Reading substitutions in an antibody against an ArsR-type protein

The target is an HTH ArsR-type domain-containing protein from Actinomycetes, possibly just one domain of it: MSNQDACTPGSSPPPLLDADEAAALAAAFKAVGDPTRLRLLHLIAAHDGGEACVCDLTAAFDLAGPTISHHLRVLREAGLVTGDRRGTWIYYRVRPDALAALSRVLLMEGVPA

The starting design is an antibody Fv, made of heavy-chain and light-chain variable domains: VH: QVQLQESGPGLVKPSETLSLTCTVSGYSITSGGSWNWIRQPFGKGLEWMGYIDYRGDTYFNPSLKNRVTISRDTSKNQFSLKLSSVTAADTAVYYCAREDWDIGLLYWGQGTTVTVSS VL: DIQMTQSPSSLSASVGDRVTITCRASQDISNYLNWYQQKPGKAPKLLIYYADSLHSGVPSRFSGSGSGTDYTFTISSLQPEDIATYFCQQYLMLPLTFGGGTKLEIK

In silico complex, binder last:
């Protein structure tokens, strides 16, 4: 009747998370593990239509422009944001598939067996 | 690999329309990016003329807006430049190029020289 | 329009020299700046994007730095194959604009 199988000799361990998938997820977590980048990601997602122009993002923070553009590059390289040129300006958008992957790992429901 | 190739007449008479086509291979012009025309007159620097993006929207350099038309043929994976009412000042090497939003103008054609002369 | 002022317009240096080219934007471009190399008869080739990021396959002797309105391109040890014209270009906003170029020659 017990479901407990503590320390059974010879039992196979559960499969590990795929190494390439783990590396990509870890890079994304490192990218959001900064207060400014987390606030920046949230701000982009909160803009109307889920996207924000670079002009609005730099204006929202009391930081030098290179600091914000550096953070946007880190988020982009980690696959958390994408962008598009719309007329005069570059617009940034969060990648919902990337955010969903982080959520699934933290909830332990999306980890493959 | 994305490749761009310009084609069109190398000689155009004054007051006529310059017409060039860029043929794109290795990437669909409707999948992303902006598809640009840049020119380089002899003795001068590079001048951005305009683009058509993957949605089909066009944007032109204000200094050339009323003379420039950019269009595309998605079935041939091509985009084209028309520059009306040309003068000798329009003699240049013409490049087509793709802008990637995060990197800028990464993929360029080889360029084609257009001479405006009687 | 954002004007890009590049200096010097020409430069002569010896193999092994450190070469520095500067570019000034008429307003803050927030590191949305590229450096290109153009050899005679060829299209520009991207070397540096985002002010300081080395494009794949570009030798490490090339580098970029700067912020705001002032940007610098450096060749740490000039090689014979580096004879070319170099351009900066901003891509923060349209119209895309280029510096006037720097023609680099070997003594």
């Amino acid at each position: 009747m017990s479901n407990q199988d503590a320390c059974t000799p010879g039992s196979s361990p559960p499969p590990l998370l795929d190494a390439d998938e783990a590396a990509a997820l870890a890079a994304a977590f490192k990218a959001v593990g900064d207060p400014t980048r987390l606030r920046l990601l949230h701000l982009i997602a909160a803009h109307d239509g889920g996207e924000a122009c670079v002009c609005d993002l730099t204006a929202a923070f009391d930081l030098a422009g290179p600091t914000i553009s550096h953070h946007l590059r880190v988020l982009r390289e980690a696959g958390l944001v994408t962008g598009d040129r719309r007329g005069t300006w570059i617009y940034y958008r969060v990648r919902p598939d990337a955010l969903a992957a982080l959520s699934r790992v933290l909830l332990m429901e999306g980890v493959p067996a | 690999q994305v490749q761009l190739q310009e084609s069109g007449p190398g000689l155009v008479k004054p007051s006529e329309t310059l017409s060039l086509t860029c043929t794109v291979s290795g990437y669909s012009i409707t999948s992303g990016g902006s598809w640009n025309w840049i020119r380089q007159p002899f003795g001068k620097g590079l001048e951005w003329m305009g683009y058509i993006d993957y949605r089909g929207d066009t944007y032109f350099n204000p200094s050339l807006k009323n003379r420039v038309t950019i269009s595309r043929d998605t079935s041939k994976n091509q985009f084209s430049l028309k520059l009306s009412s040309v003068t000798a000042a329009d003699t240049a090497v013409y490049y087509c190029a793709r802008e990637d939003w995060d990197i800028g103008l990464l993929y360029w054609g080889q360029g084609t020289t257009v001479t405006v002369s009687s | 329009d954002i004007q890009m002022t590049q200096s010097p317009s020409s430069l002569s240096a010896s193999v092994g020299d450190r070469v520095t080219i500067t570019c000034r934007a008429s307003q803050d471009i927030s590191n949305y700046l590229n450096w290109y190399q153009q050899k005679p008869g060829k299209a520009p080739k991207l070397l540096i994007y985002y002010a300081d990021s080395l494009h794949s396959g570009v030798p490490s002797r090339f580098s970029g730095s700067g912020s705001g309105t002032d940007y610098t391109f450096t060749i740490s040890s000039l090689q014979p194959e580096d004879i070319a014209t170099y351009f900066c270009q901003q891509y923060l906003m349209l119209p895309l604009t280029f510096g006037g170029g720097t023609k680099l020659e070997i003594k």

The site on the target includes V54, T58, I68, S69, L72, R73 and R76 in helices, T82 through R86, W89, I90 and Y92 in strands, and T67, G87 and T88 in loops. Residues are numbered sequentially along each chain, not by an antibody convention. Nothing here is measured: all structures and binding effects are computed predictions. Each design is compared with the working design, the best so far, which begins as the starting antibody.

What happens when light-chain Y50I and L96R are made together? Y50, in CDR-L2, lies against target S69 and R73 and hydrogen-bonds to the S69 backbone, while L96, in CDR-L3, only grazes target R85.

Prediction: The design ranks far lower, and the pair is dropped. No reliable binding pose emerges. Losing the ring or placing a positive charge near R85 could be responsible, but the two effects cannot be separated.

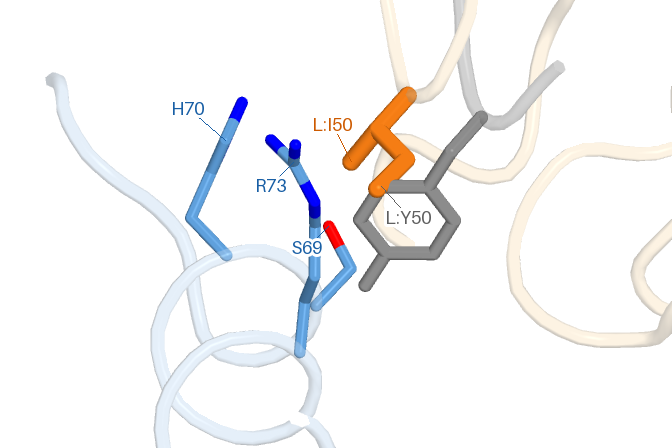
Light-chain Y50I beside target S69, H70 and R73, with the old side chain in gray, the new one in orange and target residues in blue. Each close-up shows one of several predicted models, with close polar atoms joined by dashes; the description keeps to bonds found in a majority of the models.

How does heavy-chain E99P fare? This CDR-H3 glutamate forms a salt bridge with target R85.

Prediction: The substitution is predicted to be severely damaging and is not kept. The antibody has no dependable placement on the target. Proline removes the charge and also constrains the backbone, so both the salt bridge and the loop's shape may suffer.

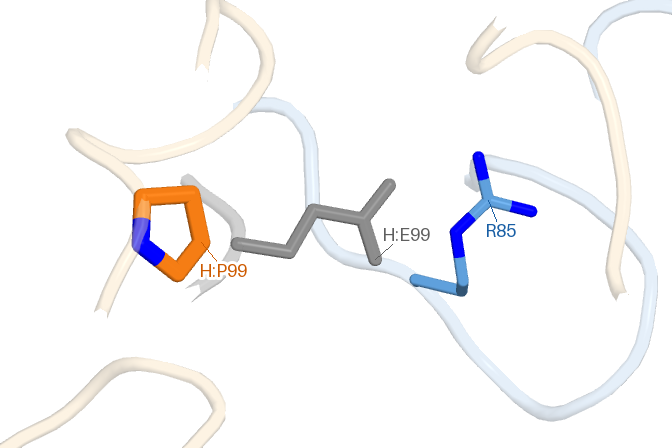
Heavy-chain E99P near target R85.

What about heavy-chain Y59Q, in CDR-H2? The tyrosine rests on target G87 and hydrogen-bonds to its backbone.

Prediction: The design ranks about level, and Y59 stays. Glutamine still touches G87 without the hydrogen bond, and light-chain L94 loses its own contact with G87. Neither interaction appears essential.

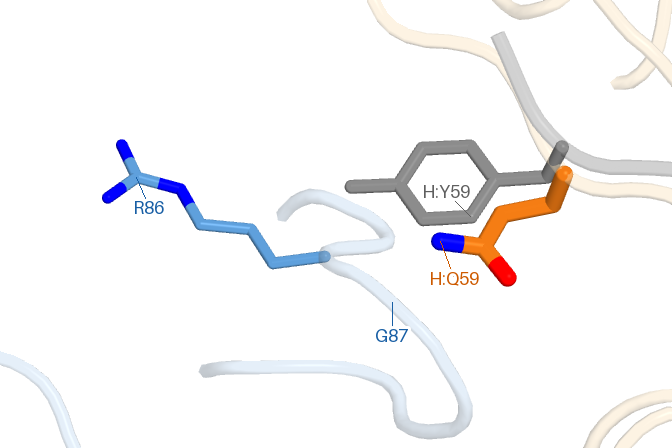
Heavy-chain Y59Q with target R86 and G87.

What follows from heavy-chain Y54F, which removes a hydroxyl from CDR-H2? Y54 both packs against target D84 and hydrogen-bonds to it.

Prediction: This is predicted to be tolerated, with no gain, so Y54 remains. Phenylalanine hardly reaches D84, while heavy-chain R55 gains contact with target R86 and light-chain Y50 hydrogen-bonds to target Y92. These may compensate, or the original bond may be worth little.

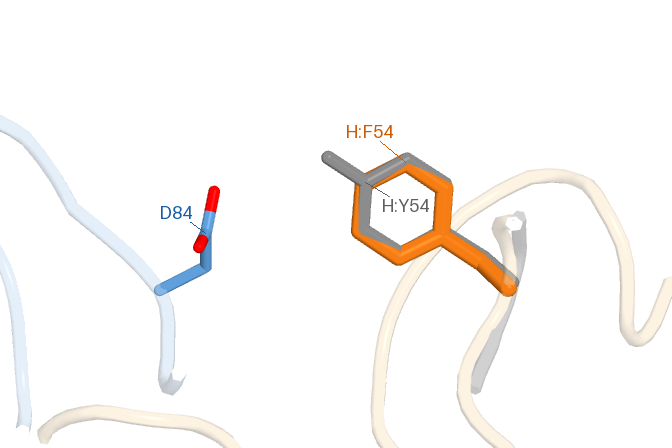
Heavy-chain Y54F next to target D84.

And the same exchange in CDR-L3, light-chain Y91F? Y91 packs against target I90, and its backbone hydrogen-bonds to target R85.

Prediction: It outperforms the working design in silico and takes its place. Phenylalanine keeps both interactions, while light-chain D52 loses a salt bridge to target R73. The contacts do not explain the gain, though a ring without a hydroxyl may suit the nonpolar I90 better.

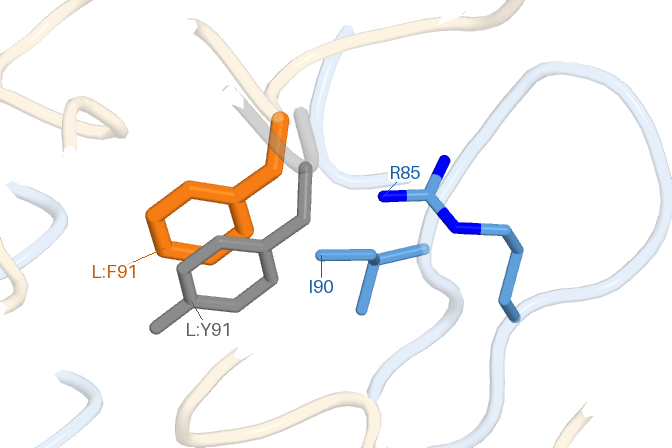
Light-chain Y91F with target R85 and I90.

How does heavy-chain D102N compare? This CDR-H3 aspartate lies against target R76 and forms a salt bridge with it.

Prediction: The design ranks lower, and D102 is retained. Asparagine still touches R76, but the salt bridge is gone. Because the two side chains are nearly the same size, the negative charge is probably what matters.

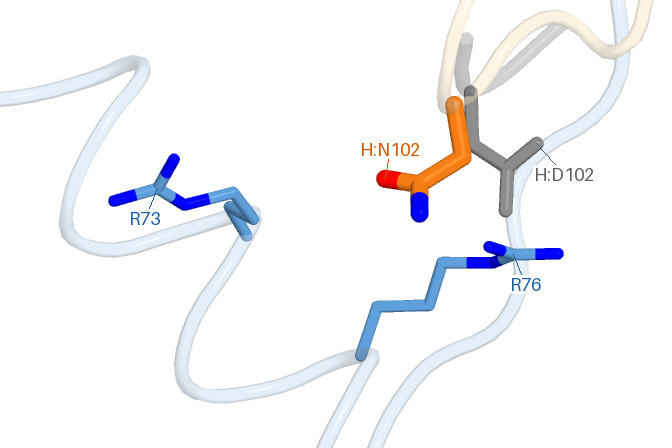
Heavy-chain D102N near target R73 and R76.

What does light-chain S30Y do in CDR-L1? The serine meets the target through a hydrogen bond from its backbone to target S69.

Prediction: The substitution is predicted to be advantageous and joins the working design. The backbone bond survives, and the ring now packs against target T58 and I68. It likely helps by covering nonpolar helix surface beyond serine's reach.

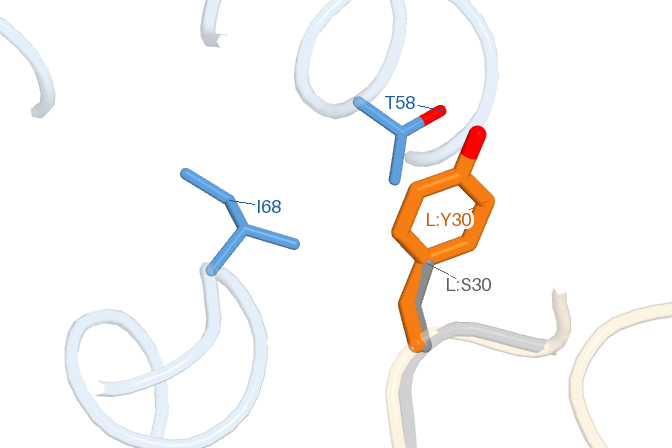
Light-chain S30Y with target T58 and I68.

What comes of light-chain Y50N, made alone? In the working design, this CDR-L2 ring lies against target S69 and R73.

Prediction: It underperforms in silico and is set aside. Asparagine makes only glancing contact with either residue, although light-chain Y49 now packs against R73. A short polar side chain seems a poor replacement for a broad ring face.

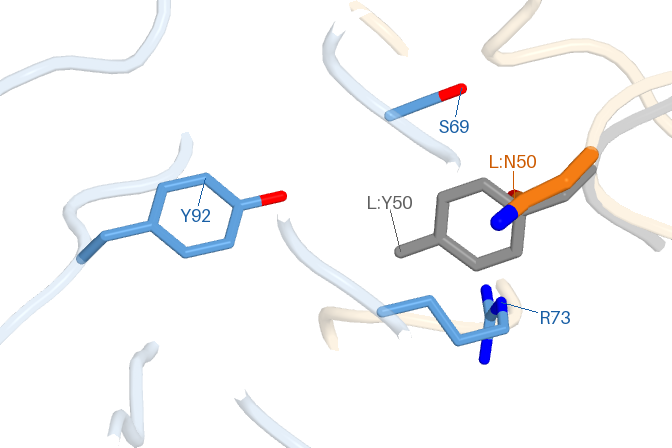
Light-chain Y50N with target S69, R73 and Y92.

Where does light-chain N31G land? This CDR-L1 asparagine touches the target's loop residue T67.

Prediction: The ranking is essentially unchanged, so N31 stays. Glycine only brushes target T67 and S69, which suggests that the asparagine side chain contributes little.

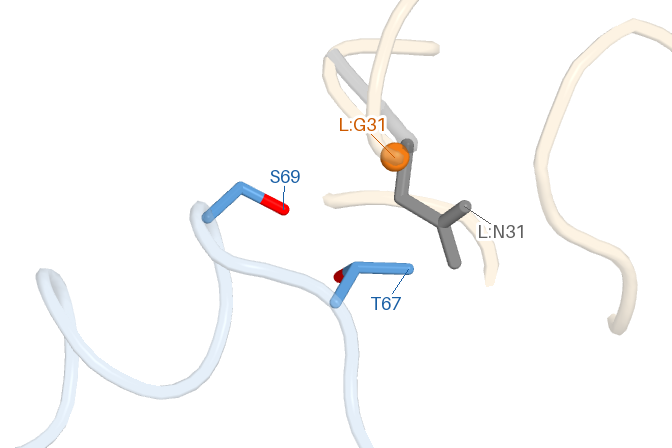
Light-chain N31G near target T67 and S69.

What is the effect of heavy-chain R55H, in CDR-H2? The arginine forms a salt bridge with target D84 but also sits near the positive charge of target R86.

Prediction: The design performs about equally in silico, and R55 remains. Histidine scarcely contacts D84 and no longer places a like charge beside R86. Losing an attraction and a repulsion together may leave little net change.

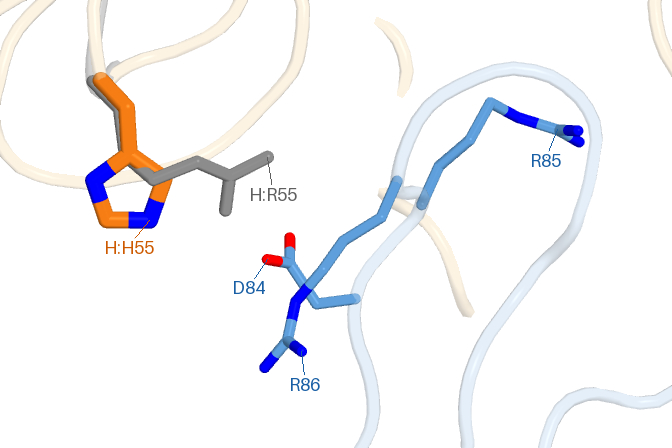
Heavy-chain R55H with target D84, R85 and R86.

How do light-chain F91T and M93Q fare together in CDR-L3? F91 packs against target I90 and bonds to target R85 through its backbone, while M93 lies on target T88 and W89.

Prediction: The pair is predicted to be damaging and is not carried forward. Threonine keeps the backbone bond but loses I90, and glutamine keeps W89 but loses T88. Reduced nonpolar packing is a plausible cause, though neither substitution can be singled out.

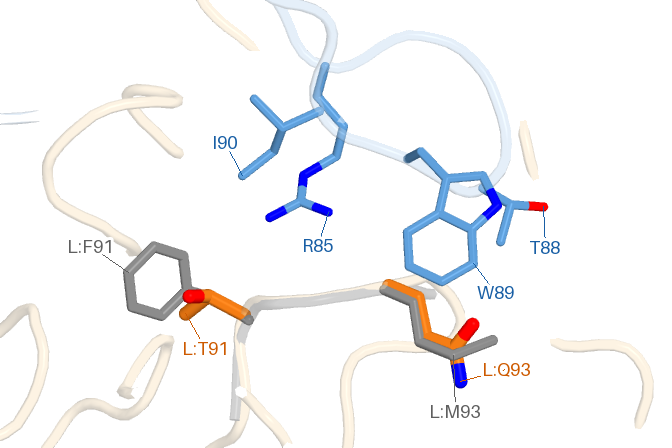
Light-chain F91T and M93Q with target R85, T88, W89 and I90.

What happens with light-chain S53R? This CDR-L2 serine hydrogen-bonds to target R73.

Prediction: The substitution is predicted to be tolerated without improvement, and S53 is kept. The new arginine packs against R73, bringing two positive charges close together. The added contact may offset the repulsion and the lost bond.

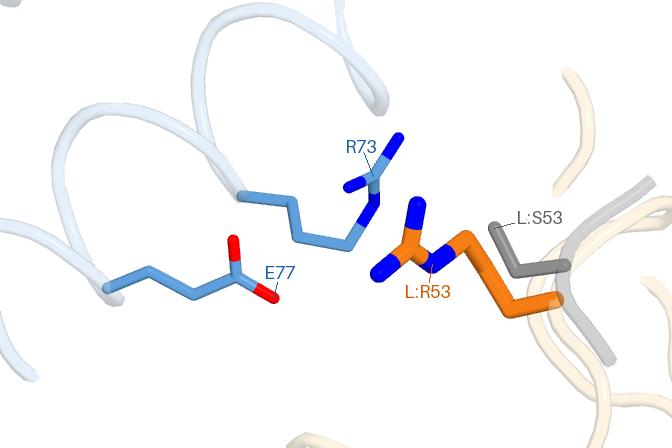
Light-chain S53R near target R73 and E77.

What about light-chain Y32T, in CDR-L1? The tyrosine packs against target V54, S69 and I90 and hydrogen-bonds to target Y92.

Prediction: The design ranks much lower, so Y32 stays. Threonine makes no lasting contact with the target. Heavy-chain Y51 also loses its bond to the target G87 backbone, heavy-chain W101 leaves target D84, and light-chain L92 leaves target V54. Light-chain Y50 gains a bond to target Y92, but the wider losses suggest that Y32 helps seat the whole antibody.

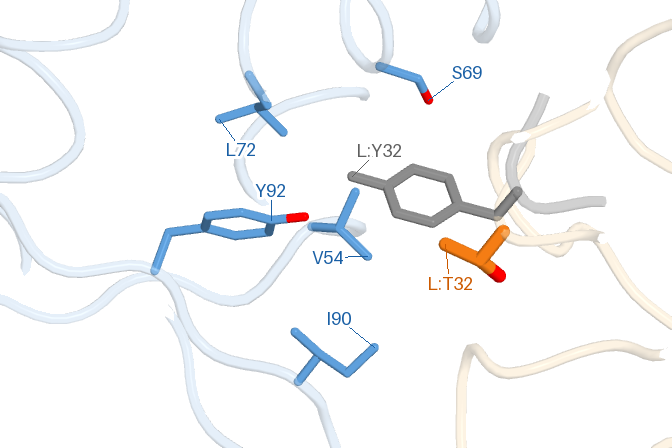
Light-chain Y32T with target V54, S69, L72, I90 and Y92.

How does the combination of light-chain Y49V and L92F compare? Y49, in the framework, only skims target R73, while L92, in CDR-L3, packs against target V54 and W89.

Prediction: It ranks higher, and both substitutions enter the working design. V49 remains marginal to R73, while F92 keeps V54 and W89 and also reaches target T58. Broader nonpolar coverage is a reasonable explanation, but neither substitution is tried alone, so the gain belongs to the pair.

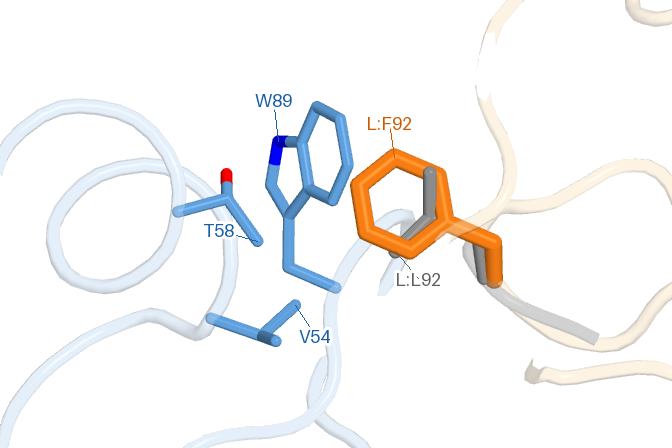
Light-chain L92F with target V54, T58 and W89.

What if light-chain Y32V puts a nonpolar side chain at that CDR-L1 position? The tyrosine still contacts target V54, S69 and I90 and bonds to target Y92.

Prediction: The design underperforms by a wide margin in silico and is discarded. Valine merely grazes S69. Light-chain Y30 loses target I68 and light-chain F92 loses target T58, although heavy-chain E99 gains packing against target R85. Since threonine and valine both fare badly, the position probably needs tyrosine's reach, and perhaps its hydroxyl.

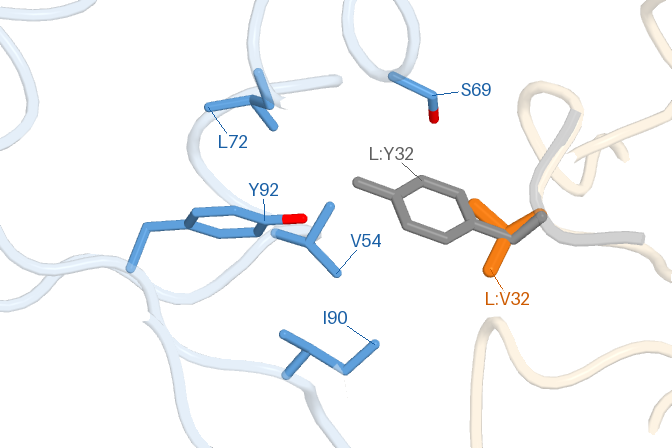
Light-chain Y32V with target V54, S69, L72, I90 and Y92.

How does light-chain Y50F fare? The CDR-L2 tyrosine still rests against target S69 and R73.

Prediction: It ranks alongside the working design, which keeps Y50. Phenylalanine preserves both contacts. Heavy-chain R55 trades its bond to the target R85 backbone for packing on target R86, heavy-chain E99 gains packing on R85, and heavy-chain W101 loses target I90. Set beside Y50N, this suggests that the ring matters more than the hydroxyl.

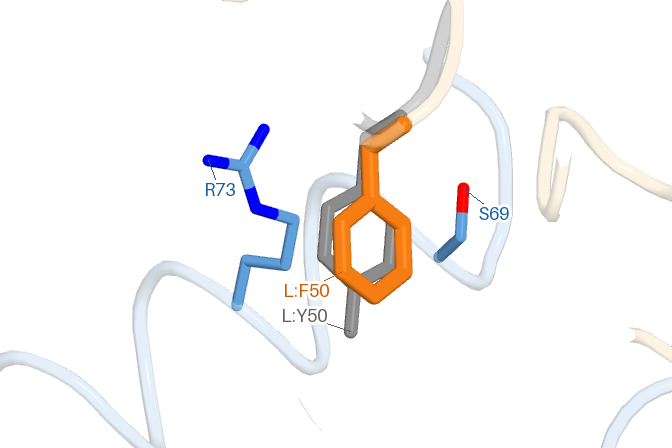
Light-chain Y50F with target S69 and R73.

The best design overall carries light-chain S30Y, Y49V, Y91F and L92F, with the heavy chain unchanged. It ranks far higher than the starting antibody, and its interface is predicted with confidence.

Its sequence is: VH: QVQLQESGPGLVKPSETLSLTCTVSGYSITSGGSWNWIRQPFGKGLEWMGYIDYRGDTYFNPSLKNRVTISRDTSKNQFSLKLSSVTAADTAVYYCAREDWDIGLLYWGQGTTVTVSS VL: DIQMTQSPSSLSASVGDRVTITCRASQDIYNYLNWYQQKPGKAPKLLIVYADSLHSGVPSRFSGSGSGTDYTFTISSLQPEDIATYFCQQFFMLPLTFGGGTKLEIK

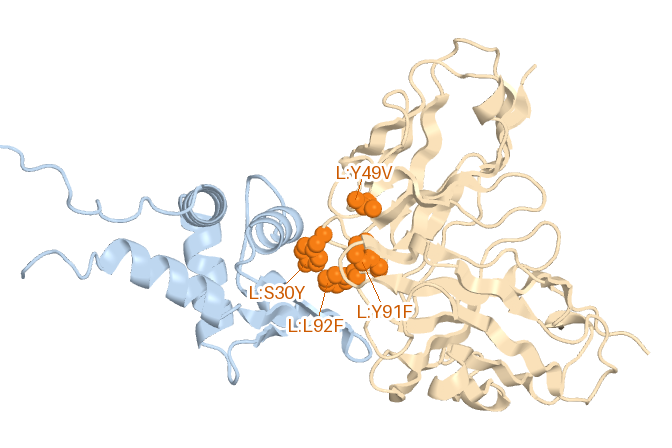
The final complex, with the target in pale blue, the antibody in pale orange and the side chains that differ from the start as orange spheres.

For this target, the predictions favor aromatic light-chain side chains across the helices and neighboring strand. Y32 should stay, spanning target V54, S69 and I90 and bonding to target Y92. Light-chain position 30 benefits from tyrosine against target T58 and I68, position 91 from phenylalanine against target I90, and position 50 accepts either ring against target S69 and R73. Light-chain F92 over target V54, T58 and W89 is favored as a pair with V49.

On the heavy chain, the predictions favor keeping acidic residues opposite the target's arginines: D102 at R76 and, with the caveat that only proline is tried, E99 at R85. Heavy-chain W101 lies across the target's strands and light-chain L94 pairs backbones with target T88, though neither is varied. Heavy-chain positions 54, 55 and 59 and light-chain positions 31 and 53 each tolerate the substitution tried. The changes predicted to be best avoided are small side chains at light-chain 32 or 50, proline at heavy-chain 99, loss of charge at heavy-chain 102, and the light-chain pairs Y50I with L96R and F91T with M93Q.